Q: The target is an Asp23/Gls24 family envelope stress response protein from Chloroflexota: MNTVNNHTAIGKPAGRVLIAPRAIASIAAAAALQTDGVAGLTDPQGPPFVLPPGEARRGVDVHVHQNDLAVDVHLIVQTGRSIADVARAAQSAVRAALSFTLDLPEPTVNIRVQGVGGR

The starting binder is an antibody Fv: VH: EVQLVQSGAEVKKPGESLKISCKGSGYTSIGYVYAWVRQMPGKGLEWMGMILLLLSLIRYSPSFQGQVTISADKSITTAYLQWSSLKASDTAMYYCARERESYTNEFEYWGQGTLVTVSS VL: DIVMTQTPLSSPVTLGQPASISCRSSQSLLDSKGNNRLSWLQQRPGQPPRLLIYKASNRFSGVPDRFSGSGAGTDFTLKISRVEAEDVGVYYCMQSVQQQITFGGGTKVEIK

Predicted complex (target, then binder):
């Protein structure tokens, strides 16, 4: 298995690295989908159904203000699972993924459970 | 409660391969960063690298890049540290550690250590 | 790399007297959120490291109040107000402002 190496800290180049909100949303969505007990993400502007995996970033709102990053992740939790436990696990996973990938301290991650359902 | 249990002590010869493990137990989440730290006999702590188990994202210290392989099996919440060819200078205590919170790199949980002795 | 320099290398202390350990970084440890990303670890003889202080001044749960951390930017101090026998060991500062983690060289505290 080939593991992806650091892409943010090695050999600091001249200039700045700029990251699009959609890339941030994709990182957050990937981490949330890998969390046990998450059935999927959902679009907050639509019915609470599970988004296709290729559209999962639509379930993430990204807010960037100068030195602050905040994301809102909209989840559907699997039937029969503890909503609180799954939400905490998803929050932890998304926070770690954003911090690790973006080399940013303590990003704000808000989990909003929009429904309960099966896969 | 998080506990980190490392594989047992190893006595090896130069040129041999080795893979040591660090298994999380209790309420361990794969959404945390795990670090490997070397302590040579009588010396201080050296950060070797770290891994986010969930996505298998790895960051190596420049001093250890290409010298070791960090990997994981998230299905059993286990991180690994691996050498393809050990040297006598690899004789050391190796600790794994997990962060306190998923975004902090404030290493609260430490394994008991794995002593690796490499001698002819 | 951020270089972490600890002084003194060894601190023999009379039981019940204070100890003070300095850690200086080659770059500021202040992050964009206003936190100093500096931790203090204790390693008792034969044991793994233990977290004492995080974000320069926050005592970790279960750490006695005789331990205090202070400082900002590039200069940090760990103080033990009254050294007890159980405080013998090596103390390390660690920066995590960058994800290339670095440790100080360590300070050995011992009872004289």
């Amino acid at each position: 298995m080939n593991t992806v190496n650091n892409h943010t800290a090695i050999g600091k180049p001249a200039g700045r690295v700029l990251i699009a909100p959609r890339a941030i949303a994709s990182i957050a969505a990937a981490a949330a989908l890998q969390t046990d007990g998450v059935a999927g993400l959902t679009d907050p502007q639509g019915p609470p159904f599970v988004l296709p995996p290729g559209e999962a970033r639509r379930g993430v709102d990204v807010h960037v203000h100068q030195n602050d990053l905040a994301v809102d992740v909209h989840l559907i939790v699997q039937t029969g699972r503890s909503i609180a436990d799954v939400a905490r696990a998803a929050q932890s996973a998304v926070r770690a993924a954003l911090s690790f990938t973006l080399d940013l301290p303590e990003p704000t991650v808000n989990i909003r459970v929009q429904g309960v359902g099966g896969r | 409660e998080v506990q980190l249990v490392q594989s047992g002590a190893e006595v090896k010869k130069p040129g041999e391969s080795l893979k040591i493990s660090c298994k999380g137990s209790g309420y361990t989440s794969i959404g945390y960063v795990y670090a490997w730290v070397r302590q040579m006999p009588g010396k201080g702590l050296e950060w070797m690298g770290m891994i986010l188990l969930l996505l298998s994202l790895i960051r190596y210290s420049p001093s250890f890049q290409g010298q070791v392989t960090i990997s994981a099996d998230k299905s059993i919440t286990t991180a690994y540290l691996q050498w393809s060819s050990l040297k006598a200078s690899d004789t050391a205590m190796y600790y794994c550690a997990r962060e306190r919170e998923s975004y902090t790199n404030e290493f609260e949980y430490w394994g008991q250590g794995t002593l690796v002795t490499v001698s002819s | 790399d951020i270089v972490m320099t600890q002084t003194p290398l060894s601190s023999p202390v009379t039981l019940g007297q204070p100890a003070s350990i300095s850690c200086r970084s080659s770059q500021s440890l202040l992050d964009s959120k206003g936190n100093n990303r500096l931790s203090w670890l204790q390693q008792r003889p034969g044991q793994p490291p233990r977290l004492l202080i995080y974000k320069a001044s926050n005592r970790f749960s279960g750490v006695p109040d005789r331990f205090s951390g202070s400082g900002a930017g590039t200069d940090f101090t760990l103080k033990i107000s009254r050294v007890e026998a159980e405080d013998v060991g090596v103390y390390y500062c660690m920066q995590s402002v960058q994800q290339q983690i670095t440790f100080g060289g360590g300070t050995k505290v011992e009872i004289k």

Where do they meet?

A: All structures and binding effects here are predicted, not measured. H: and L: mark the binder's heavy and light chains, target residues have no prefix, and numbering is sequential along each chain.

The heavy chain covers a helical surface including A31, Q34, A93, A96 and A97, and gathers several side chains around F100. The light chain meets a more acidic patch: D68 on a strand, and D103, P105 and E106 in a loop.

Q: In CDR-L1, L:D31 rests against P105, near the like charge of E106. Does L:D31→E give a stronger binder, a weaker binder or no change?

A: No change is predicted, so the start remains the working design. Glutamate still touches P105 and still puts a negative charge near E106, so any repulsion probably persists.

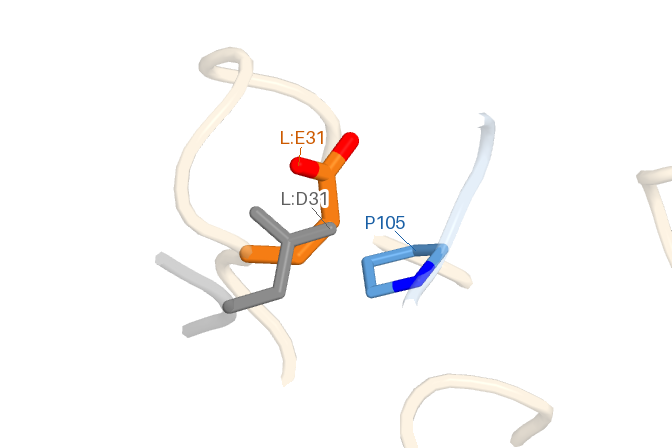
L:D31→E beside P105, with the old side chain gray, the new one orange and target residues blue. Only one of the repeated predictions is pictured each time, with dashes for its possible hydrogen bonds; only those that persist from model to model count as bonds in the text.

Q: L:R37, in the same loop, lies against E106 and forms a salt bridge with it. Would you call the L:R37→H mutant stronger or weaker?

A: Neither; predicted binding is comparable, and arginine stays. Histidine touches P105 and E106 without the bridge, and L:K33 loses its own bridge to D68. New hydrogen bonds, from L:S32 to D68 and from the L:Q99 backbone to D103, may compensate.

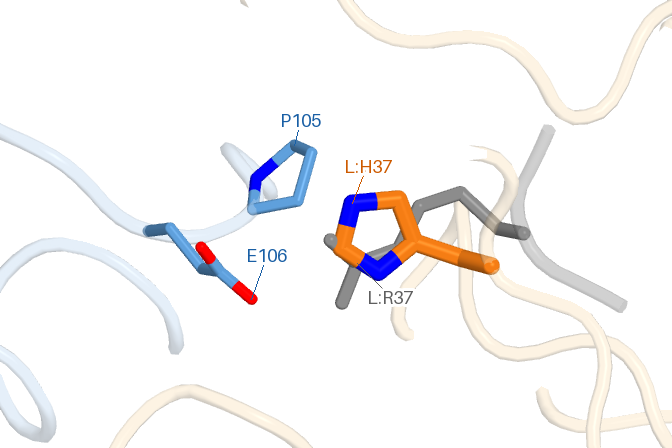
L:R37→H with target P105 and E106.

Q: H:L54 in CDR-H2 contacts A31, Q34 and A93. Imagine a mutant differing only by H:L54→T. How would its affinity compare?

A: Predicted affinity is higher, and this becomes the working design. Threonine keeps A31 and Q34 but gives up A93, while the H:G31 backbone gains a hydrogen bond to S92. A smaller, partly polar side chain may sit more comfortably beside the amide of Q34.

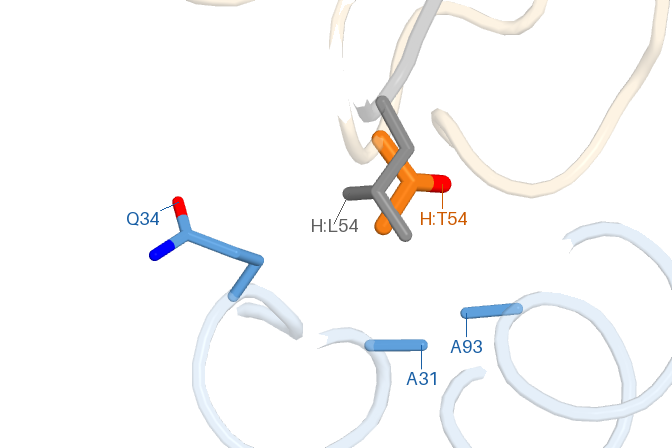
H:L54→T with target A31, Q34 and A93.

Q: Now H:T54 touches A31 and Q34, and H:E99 in CDR-H3 has no steady target contact. L:Q99 in CDR-L3 leans on F100 and hydrogen-bonds to the target backbone at S99 and F100. Characterise the combined effect of H:T54→L, H:E99→S and L:Q99→N.

A: Favourable: modelled binding improves, and all three carry forward. Leucine regains A93, serine makes no steady contact, and asparagine keeps both backbone bonds while adding one to D103. Elsewhere, H:R59 forms a salt bridge with D103, H:T28 reaches A89 and H:L55 reaches Q34, though the H:G31 bond goes.

A close approach of like charges, H:E106 and the target's E106, also disappears. Less negative charge near an acidic patch may help, but no single substitution can take the credit.

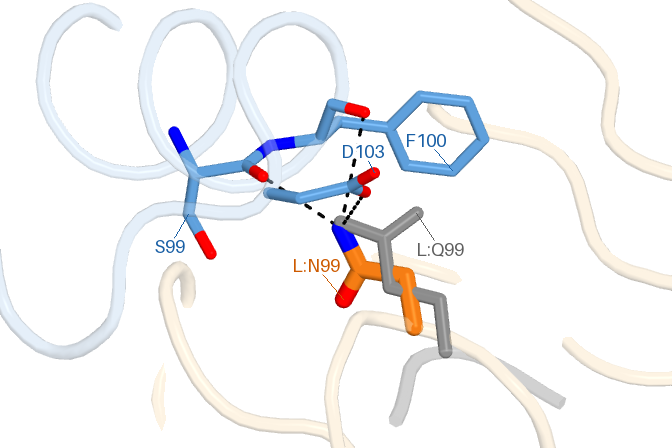
L:Q99→N with target S99, F100 and D103.

Q: In CDR-H2, H:L55 lies against A30, A31 and Q34, while H:I58 only grazes F100. Is H:L55→D with H:I58→M an upgrade?

A: No, a predicted downgrade, and neither is kept. Aspartate finds no steady contact, and methionine likewise just grazes F100. H:I30 picks up Q34, but contacts with A89, A93 and A97 are lost. A short, charged side chain probably suits the alanine surface poorly, although the two substitutions are not separated.

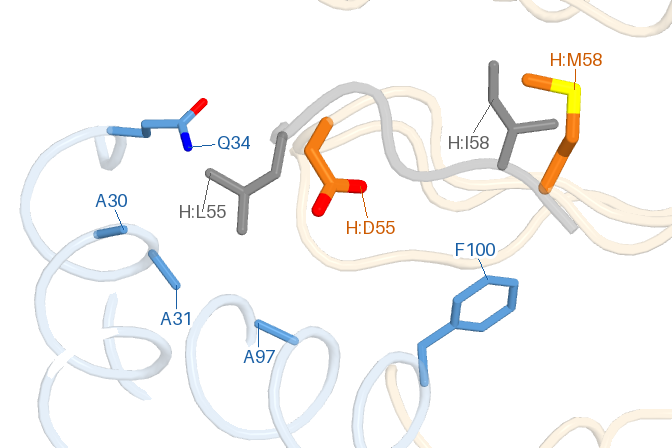
H:L55→D and H:I58→M with target A30, A31, Q34, A97 and F100.

Q: L:K33 in CDR-L1 forms a salt bridge with D68 and touches P105. Does L:K33→F help or hurt?

A: It hurts predicted binding, so lysine stays. The ring lies against P105 and E106, and H:L55 loses Q34. The aromatic contact apparently cannot repay the lost charge pairing with D68.

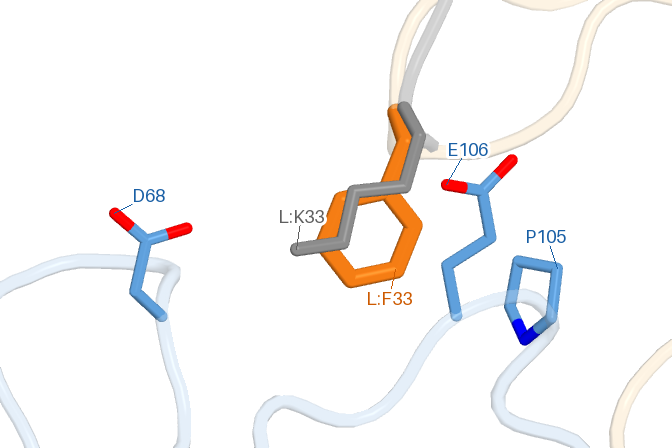
L:K33→F with target D68, P105 and E106.

Q: Return to H:L55, against A30, A31 and Q34. Which bin does H:L55→Y fall into: stronger, weaker or no change?

A: Weaker, by a large predicted margin, and leucine is retained. The mutant cannot be placed on the target with confidence, so there are no contacts to interpret. Tyrosine may be too bulky against this helix, but that is conjecture.

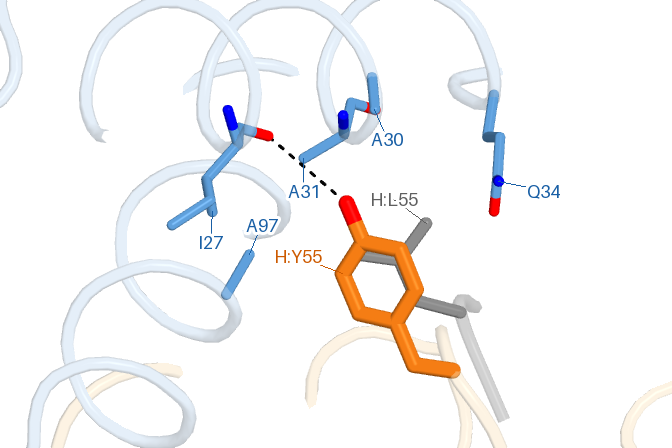
H:L55→Y with target I27, A30, A31, Q34 and A97.

Q: H:L52, also in CDR-H2, spans A96, A97 and F100. If H:L52→V were made, would the binder be stronger or weaker?

A: Far weaker, the predictions say, so the working design stands. Valine keeps A96 and F100 but misses A97. H:T28 also loses A89, H:L54 loses A31, and framework residue H:K74 loses its hydrogen bond to Q34. Leucine's extra reach seems to help seat the surrounding interface.

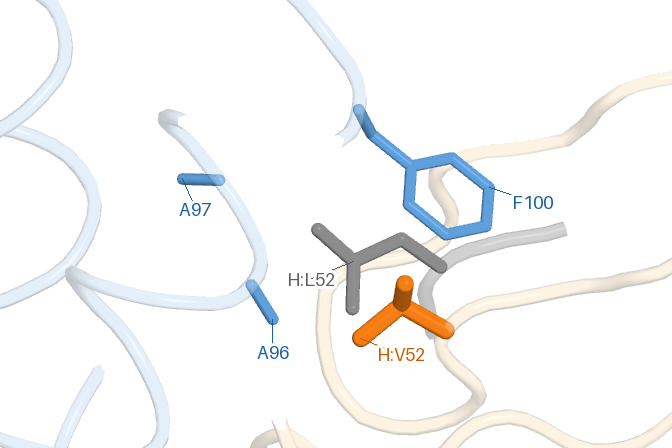
H:L52→V with target A96, A97 and F100.

Q: H:T104 in CDR-H3 has no steady target contact, while L:N99 hydrogen-bonds to D103 and the backbone of S99 and F100. Imagine H:T104→P together with L:N99→Q. How would affinity compare?

A: It is expected to be higher, and both join the working design. Proline settles against S99, while glutamine keeps the F100 backbone bond and rests on D103. The pose shifts: H:E101 gains a hydrogen bond to S92, H:T28 leaves A89, and H:R59 loses its F100 backbone bond and D103 bridge. Proline may stiffen the loop in a useful shape, though its effect is not isolated.

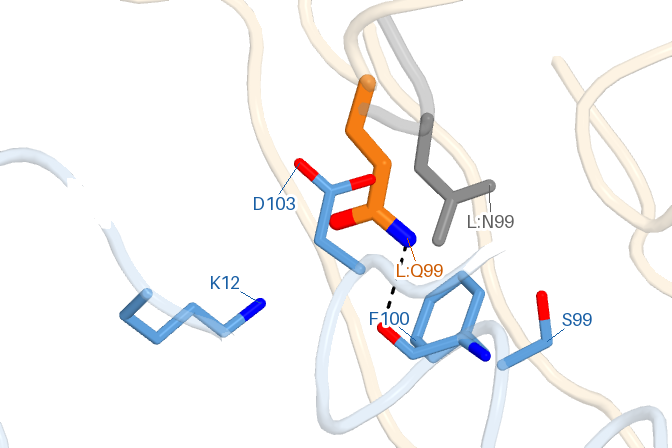
L:N99→Q with target K12, S99, F100 and D103.

Q: H:I58 still only brushes F100. How would you characterise H:I58→L?

A: Neutral: computed binding is about the same, and isoleucine stays. Leucine is just as marginal to F100, although H:I30 gains contact with A89. A conservative swap at the interface's edge probably has little to alter.

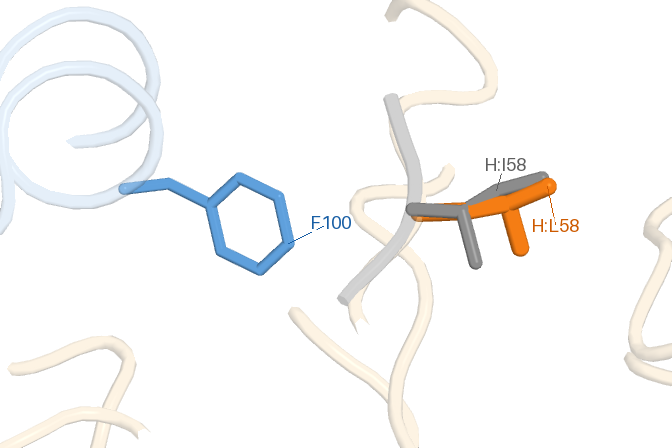
H:I58→L with target F100.

Q: H:G31 in CDR-H1 scarcely reaches A93 and A96, and L:K33 currently touches just P105. Is H:G31→L plus L:K33→W an upgrade?

A: No, it is modelled as a downgrade and is left behind. Leucine contacts S92 and A93, and tryptophan contacts P105 and E106. However, H:E101 loses its S92 bond, L:D31 leaves P105, and L:R37 loses its E106 bridge. The added bulk may displace useful neighbours, with either substitution or both responsible.

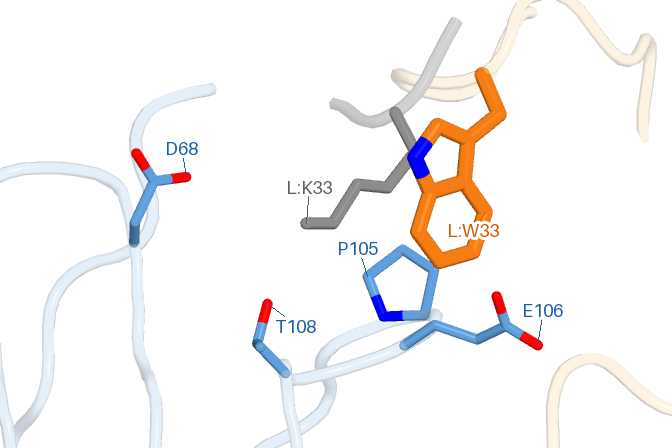
L:K33→W with target D68, P105, E106 and T108.

Q: H:S29 in CDR-H1 makes no lasting target contact, and H:M50 in CDR-H2 sits against F100. Does H:S29→L with H:M50→V help or hurt?

A: The pair hurts predicted binding and is not kept. Leucine makes no lasting contact either, and valine still touches F100. H:R59 regains its F100 backbone bond, and the E106 salt bridge passes from L:R37 to L:K55. These contacts do not clearly explain the decline.

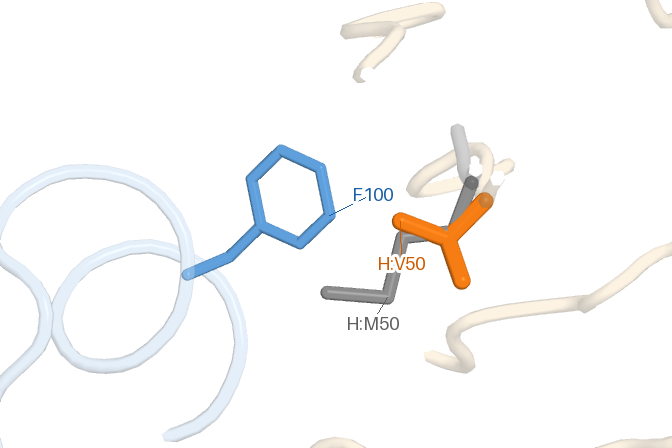
H:M50→V with target F100.

Q: The working design has H:L54 against A31, Q34 and A93. In this background, would you sort H:L54→T under stronger, weaker or no change?

A: Stronger in the predictions, and it carries forward. Threonine touches only Q34, and H:L55 loses A31, but H:Y27 and H:T28 gain A89, and H:E101 forms a salt bridge with R95. Threonine is thus favoured in two backgrounds while touching less itself, perhaps because it lets neighbouring loops settle closer.

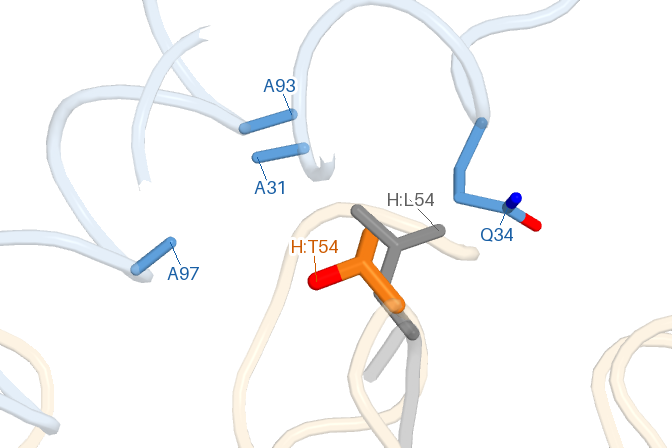
H:L54→T with target A31, Q34, A93 and A97.

Q: H:G31 now skims S92, A93 and A96. H:R59 in CDR-H2 lies against F100 and hydrogen-bonds to its backbone. Would H:G31→V with H:R59→F be stronger or weaker?

A: Predicted binding is far weaker, so neither is adopted. Valine contacts A93, while phenylalanine hardly reaches F100 and cannot make arginine's hydrogen bond. The pose shifts, bringing H:S102 to R95 and H:Y103 to E106, but taking H:Y27 and H:T28 off A89 and H:L52 off A96. Crowding at H:31, the loss of arginine, or both could be responsible.

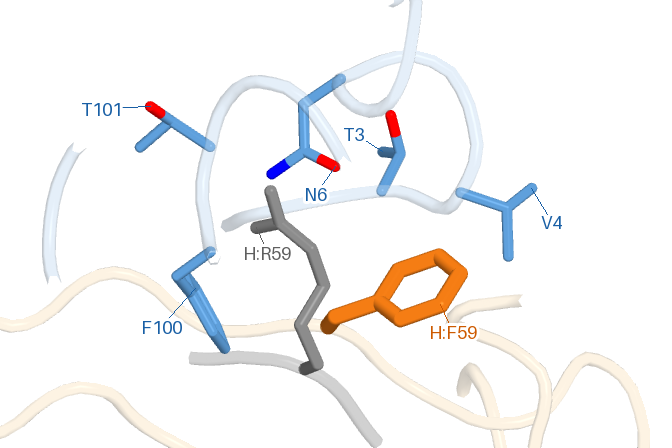
H:R59→F with target T3, V4, N6, F100 and T101.

Q: Which design comes out best overall?

A: The one differing from the start by H:L54→T, H:E99→S and H:T104→P. It is predicted to bind far better than the start, with a confidently modelled interface.

Its sequence is: VH: EVQLVQSGAEVKKPGESLKISCKGSGYTSIGYVYAWVRQMPGKGLEWMGMILLTLSLIRYSPSFQGQVTISADKSITTAYLQWSSLKASDTAMYYCARSRESYPNEFEYWGQGTLVTVSS VL: DIVMTQTPLSSPVTLGQPASISCRSSQSLLDSKGNNRLSWLQQRPGQPPRLLIYKASNRFSGVPDRFSGSGAGTDFTLKISRVEAEDVGVYYCMQSVQQQITFGGGTKVEIK

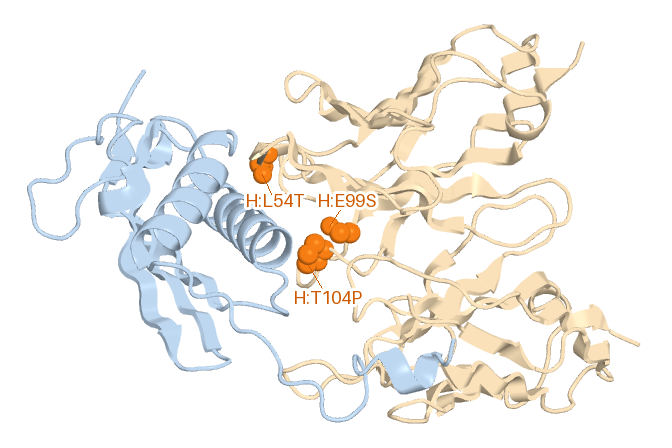
The whole final complex, with the target pale blue, the binder pale orange and side chains that differ from the start as orange spheres.

Q: What does this target want from a binder?

A: The predictions favour a hydrophobic cradle for F100, built from H:V33, H:M50, H:L52 and H:L57, with H:P104 alongside and H:R59 and L:Q99 hydrogen-bonding to the F100 backbone. Against the helical alanines they favour leucine at H:52 and H:55, with the smaller threonine at H:54 beside Q34. Around that core, the best design pairs charges: L:K33 with D68, L:R37 with E106 (though histidine is tolerated), and H:E101 with R95.

They argue against shortening H:L52 to valine or placing an aromatic ring at H:55 or L:33. Bulk at H:31, aspartate at H:55, valine at H:50 and phenylalanine at H:59 also look unpromising, with less certainty because each appears only alongside another substitution.